Side-chain replacements in a minibinder against orotate phosphoribosyltransferase

The most distinctive residue at this site is a tryptophan on a target helix, a broad aromatic surface with several arginines nearby. The target is an orotate phosphoribosyltransferase from the Bacteroidota/Chlorobiota group, and the binder is a mostly helical 85-residue minibinder. Every structure and binding outcome here is computed, and none has been checked by experiment.

Target sequence: MPQSALNSTAYAELLDLGRRLYDRALVRREQELITDPRGQPIGWLLDTRMPMLDGALFREVGSVVASRLRSRGVSQVVGFGFGAFPLVTSVLSAESHPAFLGGFVREQRKPHGRRRLVEGPLDRSRPVVLVDDILNSGRTASRAVALLRNDGFRVDGLMTLFNFTWSGGRARMEAQGLWVDTLLDLNLRDSQPGSSDSY

Starting binder: METLEEAFDRELEALRAALARGEDVDEEIDEGYEVIVDAIEALMWEASERGEPFDPSLGLPVSPELQARLEAVVRAFDELEARAR

Backbone model:
């Protein structure tokens, strides 16, 4: 069932969860005085680890995500970045029948390139879904899809907490045959639904 | 402290310079999209400080000028990515 076809109570509950994740994820400059890789703090950041390392939110997110993945017939989740680690483990902790299996795409750097490895007790005869905390451009997710497919996995979709709709990642992933599901789409205000050509 | 526009210009210039040197620019493109994320996070924070709780049905409040700038930056990265392929 499409997200927009859910009853208004279920949608309101997702918005409330998304709001609580967002409010907890904002980290003020004085709390996060580390510099970005470019040497300067921008003053704040959206740090999804803050809500995901809260045990109540961790369990609630895991339950919601596991339920949505089960409704799509998938019980294997693969993360592809440090931000995905709490999300994978929260899904694994949810009650589910069958239980979820989990894995990670890990990057091993070499002098002239990168080698990525799929780790975890995944079953290649069953589909996997990629999970991450934030969908941005979809470039990193695309690399993970290619690696998983080259390693013999069927990749059905991508599930994230947040989606930065202005960066076009959803379209990039859908062009590769994946469904994309997100807990909360972040849109630009003057961009009413249907004006996504701003990216 | 660097403004968002200065950060955009710095990333685009770094990307153009790397392309001119014939270098692999995958990392520079990824960094460019991260600058866009940084800009949006600043807007999220400003809305939160104004007491405007996030509501995905309403979207983030951005000025037409800022939206036009973000659109131009995304297009520039897309064009440079296409040239790098």
């Amino acid at each position: 069932m499409p997200q927009s076809a859910l009853n208004s109570t279920a949608y309101a509950e997702l918005l409330d969860l998304g709001r609580r994740l967002y409010d907890r994820a904002l980290v003020r400059r004085e709390q996060e005085l580390i510099t970005d890789p470019r040497g300067q703090p921008i003053g704040w950041l959206l740090d999804t680890r803050m809500p995901m390392l809260d045990g109540a939110l961790f369990r609630e997110v895991g339950s919601v995500v596991a339920s949505r993945l089960r409704s799509r017939g998938v019980s294997q989740v693969v993360g592809f970045g440090f931000g995905a680690f709490p999300l994978v483990t929260s899904v694994l902790s949810a009650e589910s029948h069958p239980a979820f299996l989990g894995g990670f795409v890990r990057e091993q750097r070499k002098p002239h390139g990168r080698r990525r490895l799929v780790e975890g007790p995944l079953d290649r005869s069953r589909p996997v879904v990629l999970v991450d905390d934030i969908l941005n451009s979809g470039r990193t997710a695309s690399r993970a899809v290619a690696l998983l497919r080259n390693d013999g996995f069927r990749v059905d979709g991508l599930m994230t907490l947040f989606n930065f709709t202005w960066s076009g990642g959803r379209a990039r992933m859908e062009a590769q045959g994946l469904w994309v599901d997100t807990l909360l789409d972040l849109n630009l205000r003057d961009s009413q639904p249907g004006s996504s050509d701003s990216y | 402290m660097e403004t968002l526009e200065e950060a955009f210009d710095r990333e685009l210039e770094a990307l153009r310079a790397a392309l001119a040197r014939g270098e692999d620019v995958d990392e520079e493109i990824d960094e460019g999209y991260e600058v866009i994320v940084d800009a949006i996070e600043a807007l999220m924070w400003e809305a939160s400080e104004r007491g405007e709780p996030f509501d995905p049905s309403l979207g983030l409040p951005v000025s037409p000028e800022l939206q036009a700038r973000l659109e131009a930056v995304v297009r520039a990265f897309d064009e440079l990515e296409a040239r790098a392929r």

The binder's second helix runs from target R139 and R143, past N136 and F164, to W44 and Y22. A short binder strand then pairs with the target backbone at N187 and R189, and the third helix returns toward target R139. Each variant is compared with the parent sequence, meaning the best design at that point.

In silico, the L60D variant's affinity declines relative to the parent sequence. Binder L60 sits in the short strand, pairing with target N187 and R189 while its side chain rests on W166. The variant cannot be placed reliably on the target, so there are no new contacts to inspect. Aspartate could make the same backbone bonds, which suggests the trouble is a charge in a hydrophobic spot. Leucine stays.

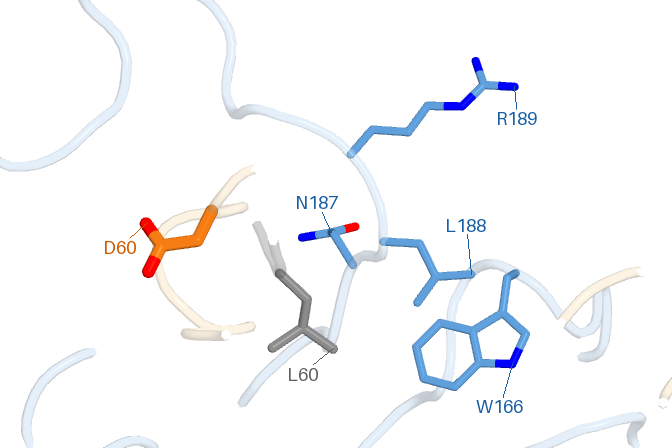
L60D, with the old side chain in gray, the new one in orange, and target W166, N187, L188 and R189 in blue. The close-ups each come from a single predicted structure, whose polar contacts are dashed; a bond that most other predictions lack is treated as absent in the text.

Bottom line on D30L+E31Q: poorer predicted binding. In the second helix, binder D30 forms salt bridges with target R139 and R143, whereas E31 has no lasting partner. No dependable complex emerges. Losing the acid beside those arginines is the likelier cause, although the replacements are not tested separately. Both are dropped.

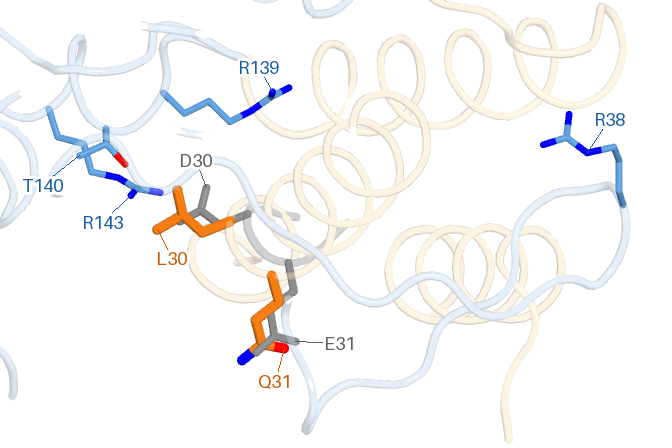
D30L+E31Q beside target R38, R139, T140 and R143.

The V37Q variant, set against the parent sequence, is predicted to be a stronger binder. Valine in the middle of the second helix touches target N136 and F164. Glutamine keeps the F164 contact and adds a hydrogen bond to N136, so its longer, amide-tipped side chain seems to suit this partly polar patch. Farther off, binder D55 gains a salt bridge to target R19, while binder F54 loses some packing. V37Q is carried forward.

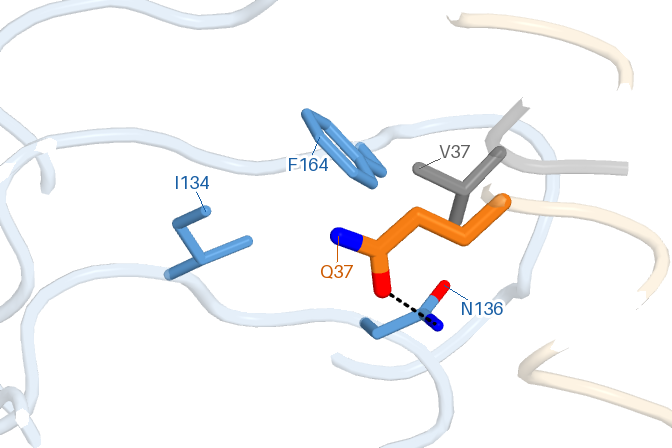
V37Q beside target I134, N136 and F164.

Versus the parent sequence, P61S+E81Y is modelled to bind far worse. Binder P61 lies against target R189 and S191, and E81 in the third helix bridges target R139 and R172. The variant has no trustworthy placement. Serine may loosen the strand, and tyrosine cannot supply the acid's charge, so either could be responsible. Neither is kept.

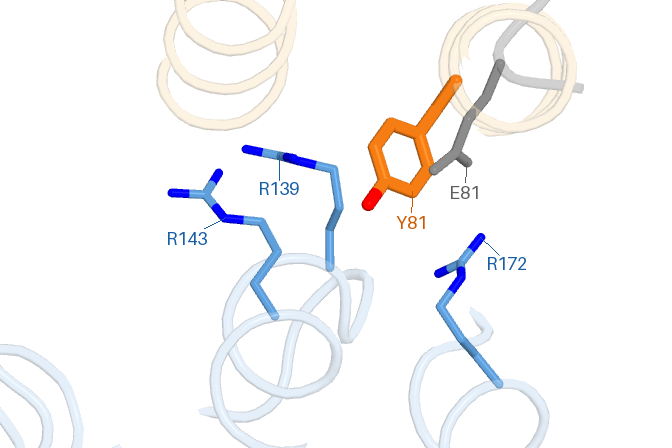
E81Y beside target R139, R143 and R172.

Put simply, L70M is predicted to make this binder stick less tightly. Leucine in the third helix only grazes target L188, while methionine reaches both W166 and L188. Some contacts appear elsewhere, but binder V62 leaves target L188 and binder V74 leaves target S167. The longer side chain may win its contacts at its neighbors' expense, and leucine stays.

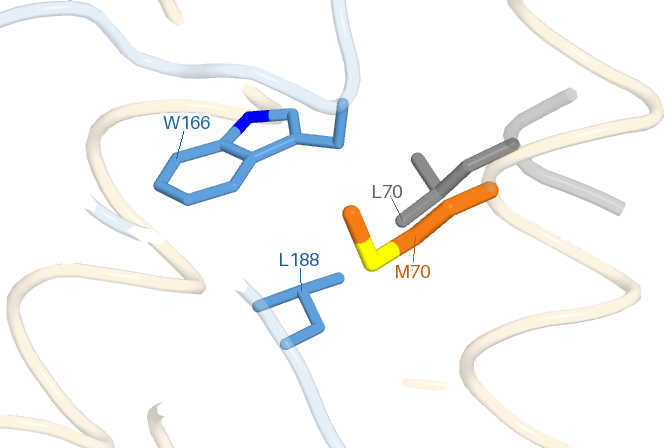
L70M beside target W166 and L188.

The change D26S+Q37Y leaves the binder's computed hold far looser. Binder D26 makes a salt bridge and a backbone hydrogen bond with target R139, and Q37 hydrogen bonds to target N136. With no credible complex to inspect, I can only infer that serine gives up a useful charge, that tyrosine is too bulky beside target F164, or both. The pair is discarded.

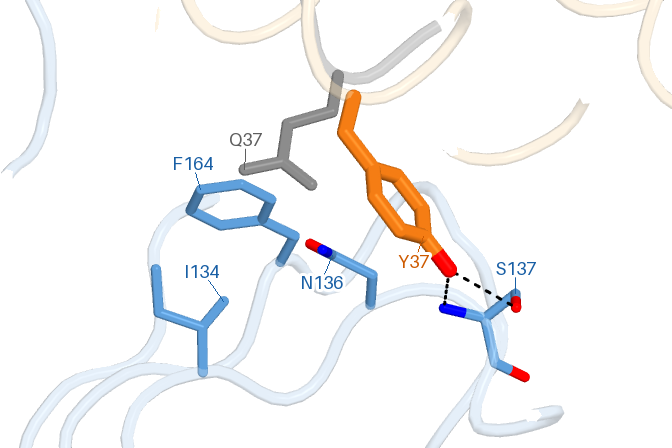
Q37Y beside target I134, N136, S137 and F164.

In silico, the M44L+G59Y variant's affinity falls far below that of the parent sequence. Binder M44, late in the second helix, nestles against target Y22 and L186, and loop residue G59 makes a backbone hydrogen bond to target R189. The variant's position on the target is unresolved. Branched leucine may fit less well than flexible methionine, or the loop may need glycine's freedom. Both original residues remain.

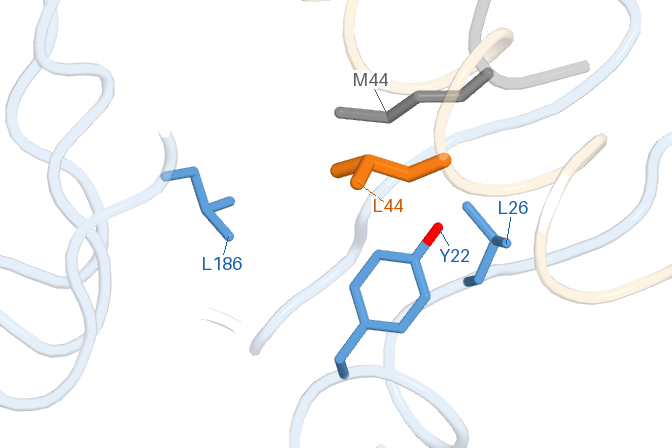
M44L beside target Y22, L26 and L186.

Bottom line on Q37Y+L60Q: much poorer predicted binding. This removes the binder amide that bonds to target N136 and makes the strand leucine, now resting on target L188, polar. No reliable arrangement is found, and the pair is dropped. Tyrosine at binder position 37 looks suspect again, but neither variant containing it isolates it.

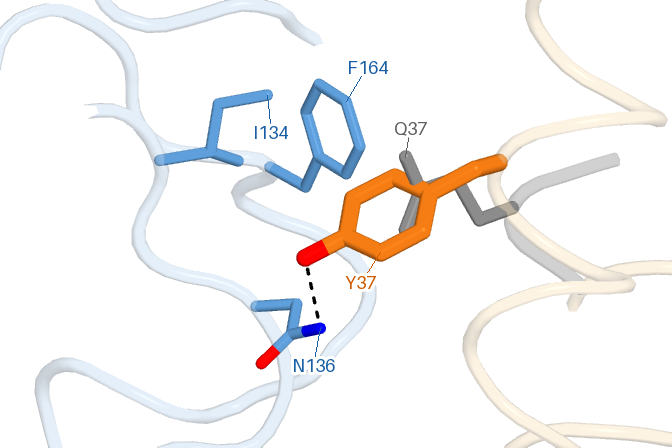
Q37Y beside target I134, N136 and F164.

The D38R+V74K variant, set against the parent sequence, is a far stronger binder by prediction. In the second helix, the new arginine lies against target I42, which aspartate hardly reached. It also removes an acid that sits near target D36 in the starting design. In the third helix, lysine trades valine's contact with target S167 for W166, plausibly laying its long hydrocarbon stem on the ring. The binder shifts, bringing its E2, R10 and E28 to target Q40, D36 and R38, respectively, and giving up salt bridges to target R19 and R28. The credit belongs to the pair, and both are carried forward.

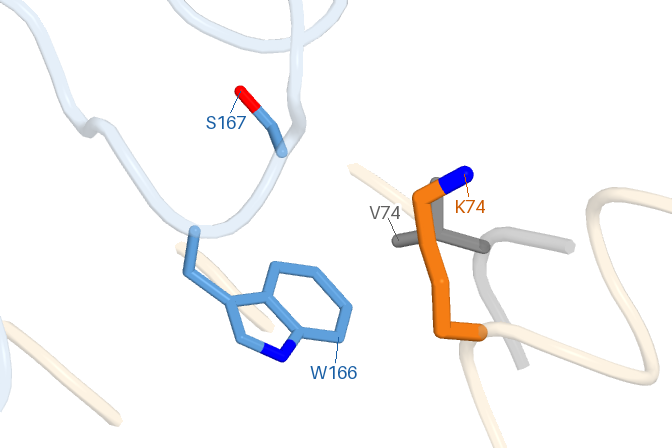
V74K beside target W166 and S167.

Versus the parent sequence, E28G is expected to bind worse. Binder E28 holds target R38 through a salt bridge and a backbone hydrogen bond, while glycine makes no persistent contact. The binder moves, settling its first helix on target P37 and losing salt bridges to target D36 and R38. Both the missing charge and glycine's low helix propensity could contribute. Glutamate stays.

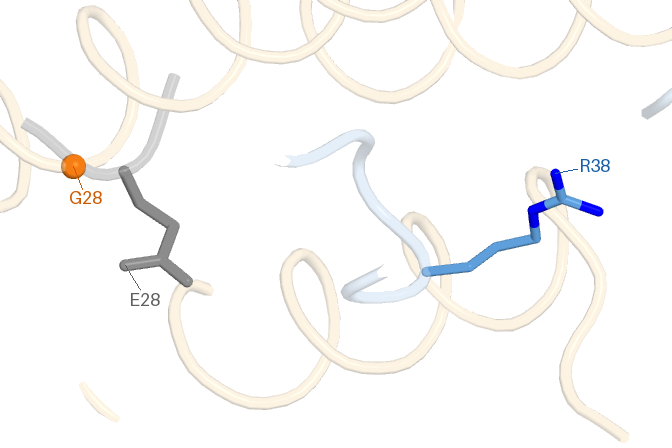
E28G beside target R38.

Put simply, D26Q weakens the modelled grip on the target. Glutamine keeps the backbone hydrogen bond to target R139, but a neutral hydrogen bond takes the place of the salt bridge. This single replacement suggests that the charge itself matters here, so aspartate stays.

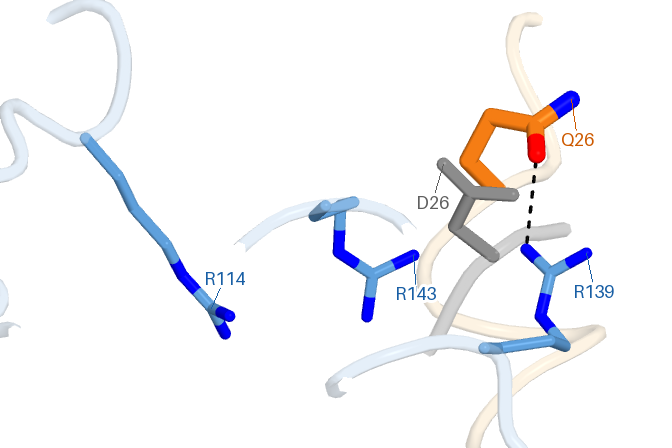
D26Q beside target R114, R139 and R143.

With E71L, the predicted hold is neither noticeably tighter nor looser. This third-helix glutamate has no regular target partner, and leucine only brushes target W166. The position seems peripheral, and the parent sequence is retained.

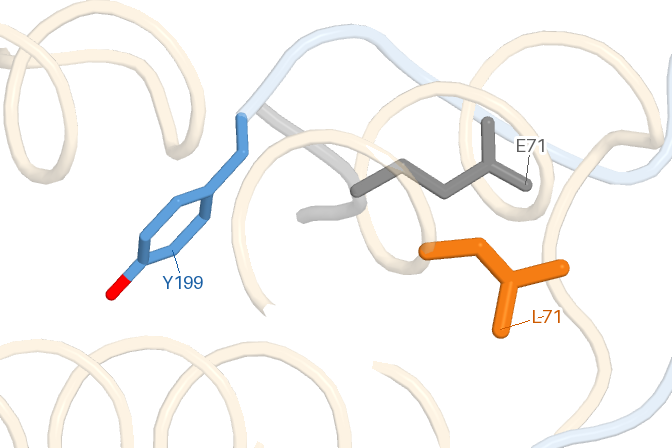
E71L shown with target Y199.

In silico, the E81V variant's affinity drops sharply relative to the parent sequence. The salt bridges to target R139 and R172 vanish, leaving valine in glancing contact with R139, and binder D26 loses its backbone bond to that arginine. Together with the earlier tyrosine variant, this points to a need for an acid at binder position 81. Glutamate is kept.

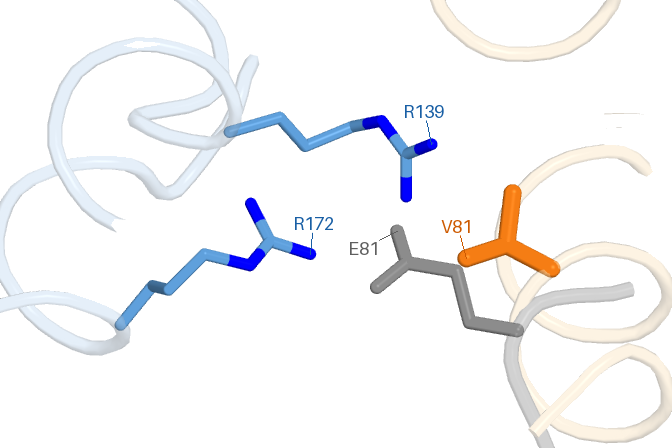
E81V beside target R139 and R172.

Bottom line on S63T: predicted binding is essentially unaffected. Serine and threonine in this binder loop both just skim target S191, so the extra methyl group apparently has little to do. Serine stays.

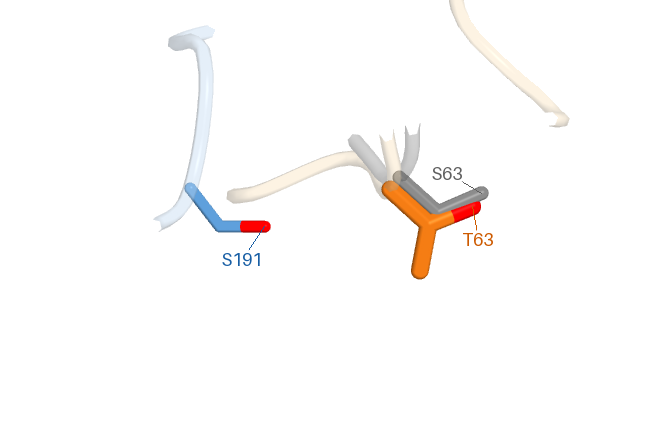
S63T beside target S191.

The Q67V+K74V variant, set against the parent sequence, is computed to be a far weaker binder. In the third helix, position 67 swaps a faint contact with target D190 for one with L188, and position 74 retreats from target W166 to S167. That fits the idea that lysine is valuable on the tryptophan, though Q67V may share the blame. Neither replacement is kept.

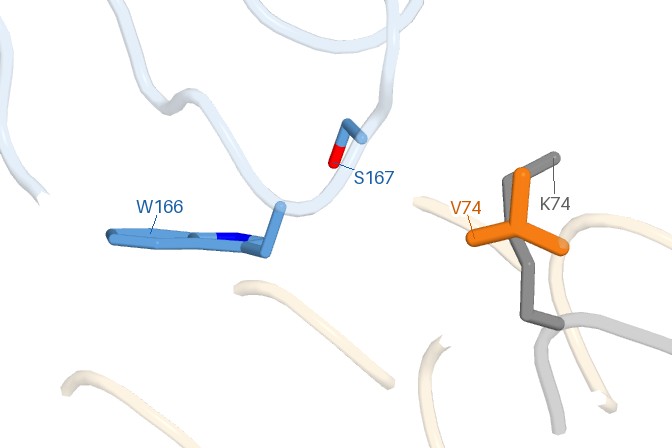
K74V beside target W166 and S167.

Versus the parent sequence, V35F+F77L is predicted to bind better. Binder V35 in the second helix touches target D36 and P37, whereas phenylalanine finds no stable partner. In the third helix, leucine rests on target W166 just as phenylalanine did. Contacts made by binder E2, R10 and E28 are also lost, so the contacts do not explain this gain. Both replacements are carried forward.

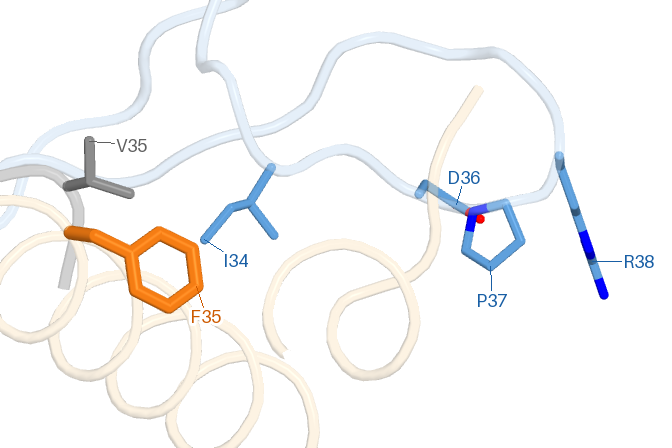
V35F beside target I34, D36, P37 and R38.

Put simply, E41M is expected to make the binder stick less tightly. Glutamate in the second helix lies against target L45, L46 and F164, and methionine keeps these and adds W44. However, binder Y33 and L77 both come away from target W166, which may outweigh the local gain. Glutamate stays.

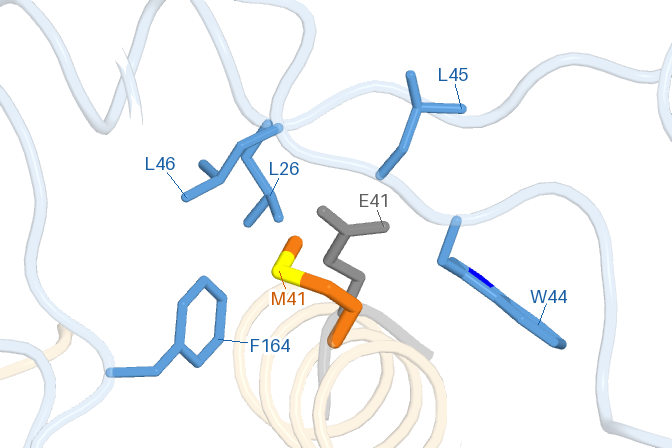
E41M beside target L26, W44, L45, L46 and F164.

The change L70H makes the modelled hold far looser. In this parent sequence, binder L70 sits on target W166, while histidine makes only marginal contact with W166 and L188. Binder Y33 also leaves target W166, and binder I40 and E41 leave target F164. Since methionine also fares worse here, leucine's shape probably matters along with its hydrophobicity. It is retained.

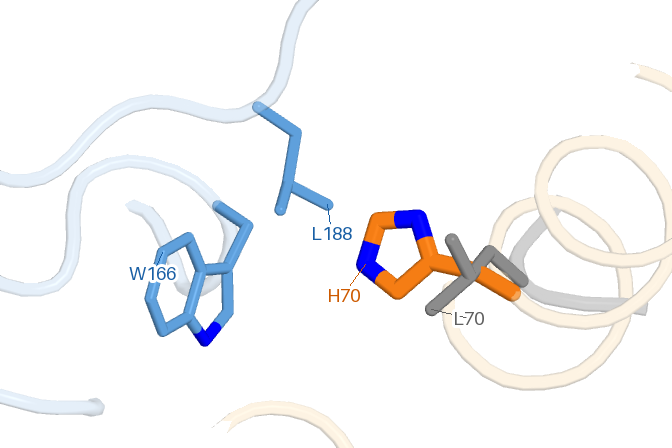
L70H beside target W166 and L188.

The best design overall carries V35F+V37Q+D38R+V74K+F77L. It is predicted to bind far better than the start, with a confidently modelled interface.

Final binder: METLEEAFDRELEALRAALARGEDVDEEIDEGYEFIQRAIEALMWEASERGEPFDPSLGLPVSPELQARLEAVKRALDELEARAR

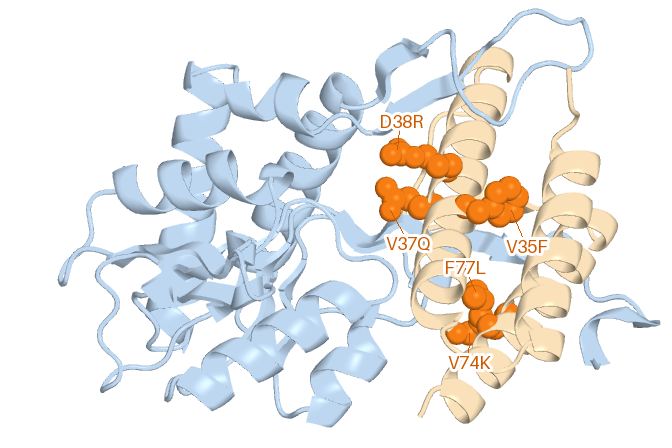
The final complex, with the target in pale blue, the binder in pale orange, and side chains that differ from the start as orange spheres.

For this target, the predictions favor acids at binder positions 26, 30 and 81, facing the cluster of target R139, R143 and R172. They also favor surrounding target W166 with hydrocarbon, supplied by binder Y33, I36, L70, L77 and probably the stem of K74. Glutamine is the preferred residue tried at binder position 37, beside target N136 and F164, although its hydrogen bond is absent from the final model. Binder E41 lies on target L45 and L46, binder M44 and F54 cover target Y22 and L186, and the paired strand favors leucine at 60, against target L188. Binder F35, R38, K74 and L77 are supported only as members of pairs.

The predictions argue against neutralizing those acids, making binder position 60 polar, or putting glycine at 28, and they cast doubt on a bulky ring at 37. Binder positions 63 and 71 tolerate the replacements tried. Avoid judging a side chain only by how much it touches: methionine at 41 or 70 reaches more of the target and still lowers predicted binding.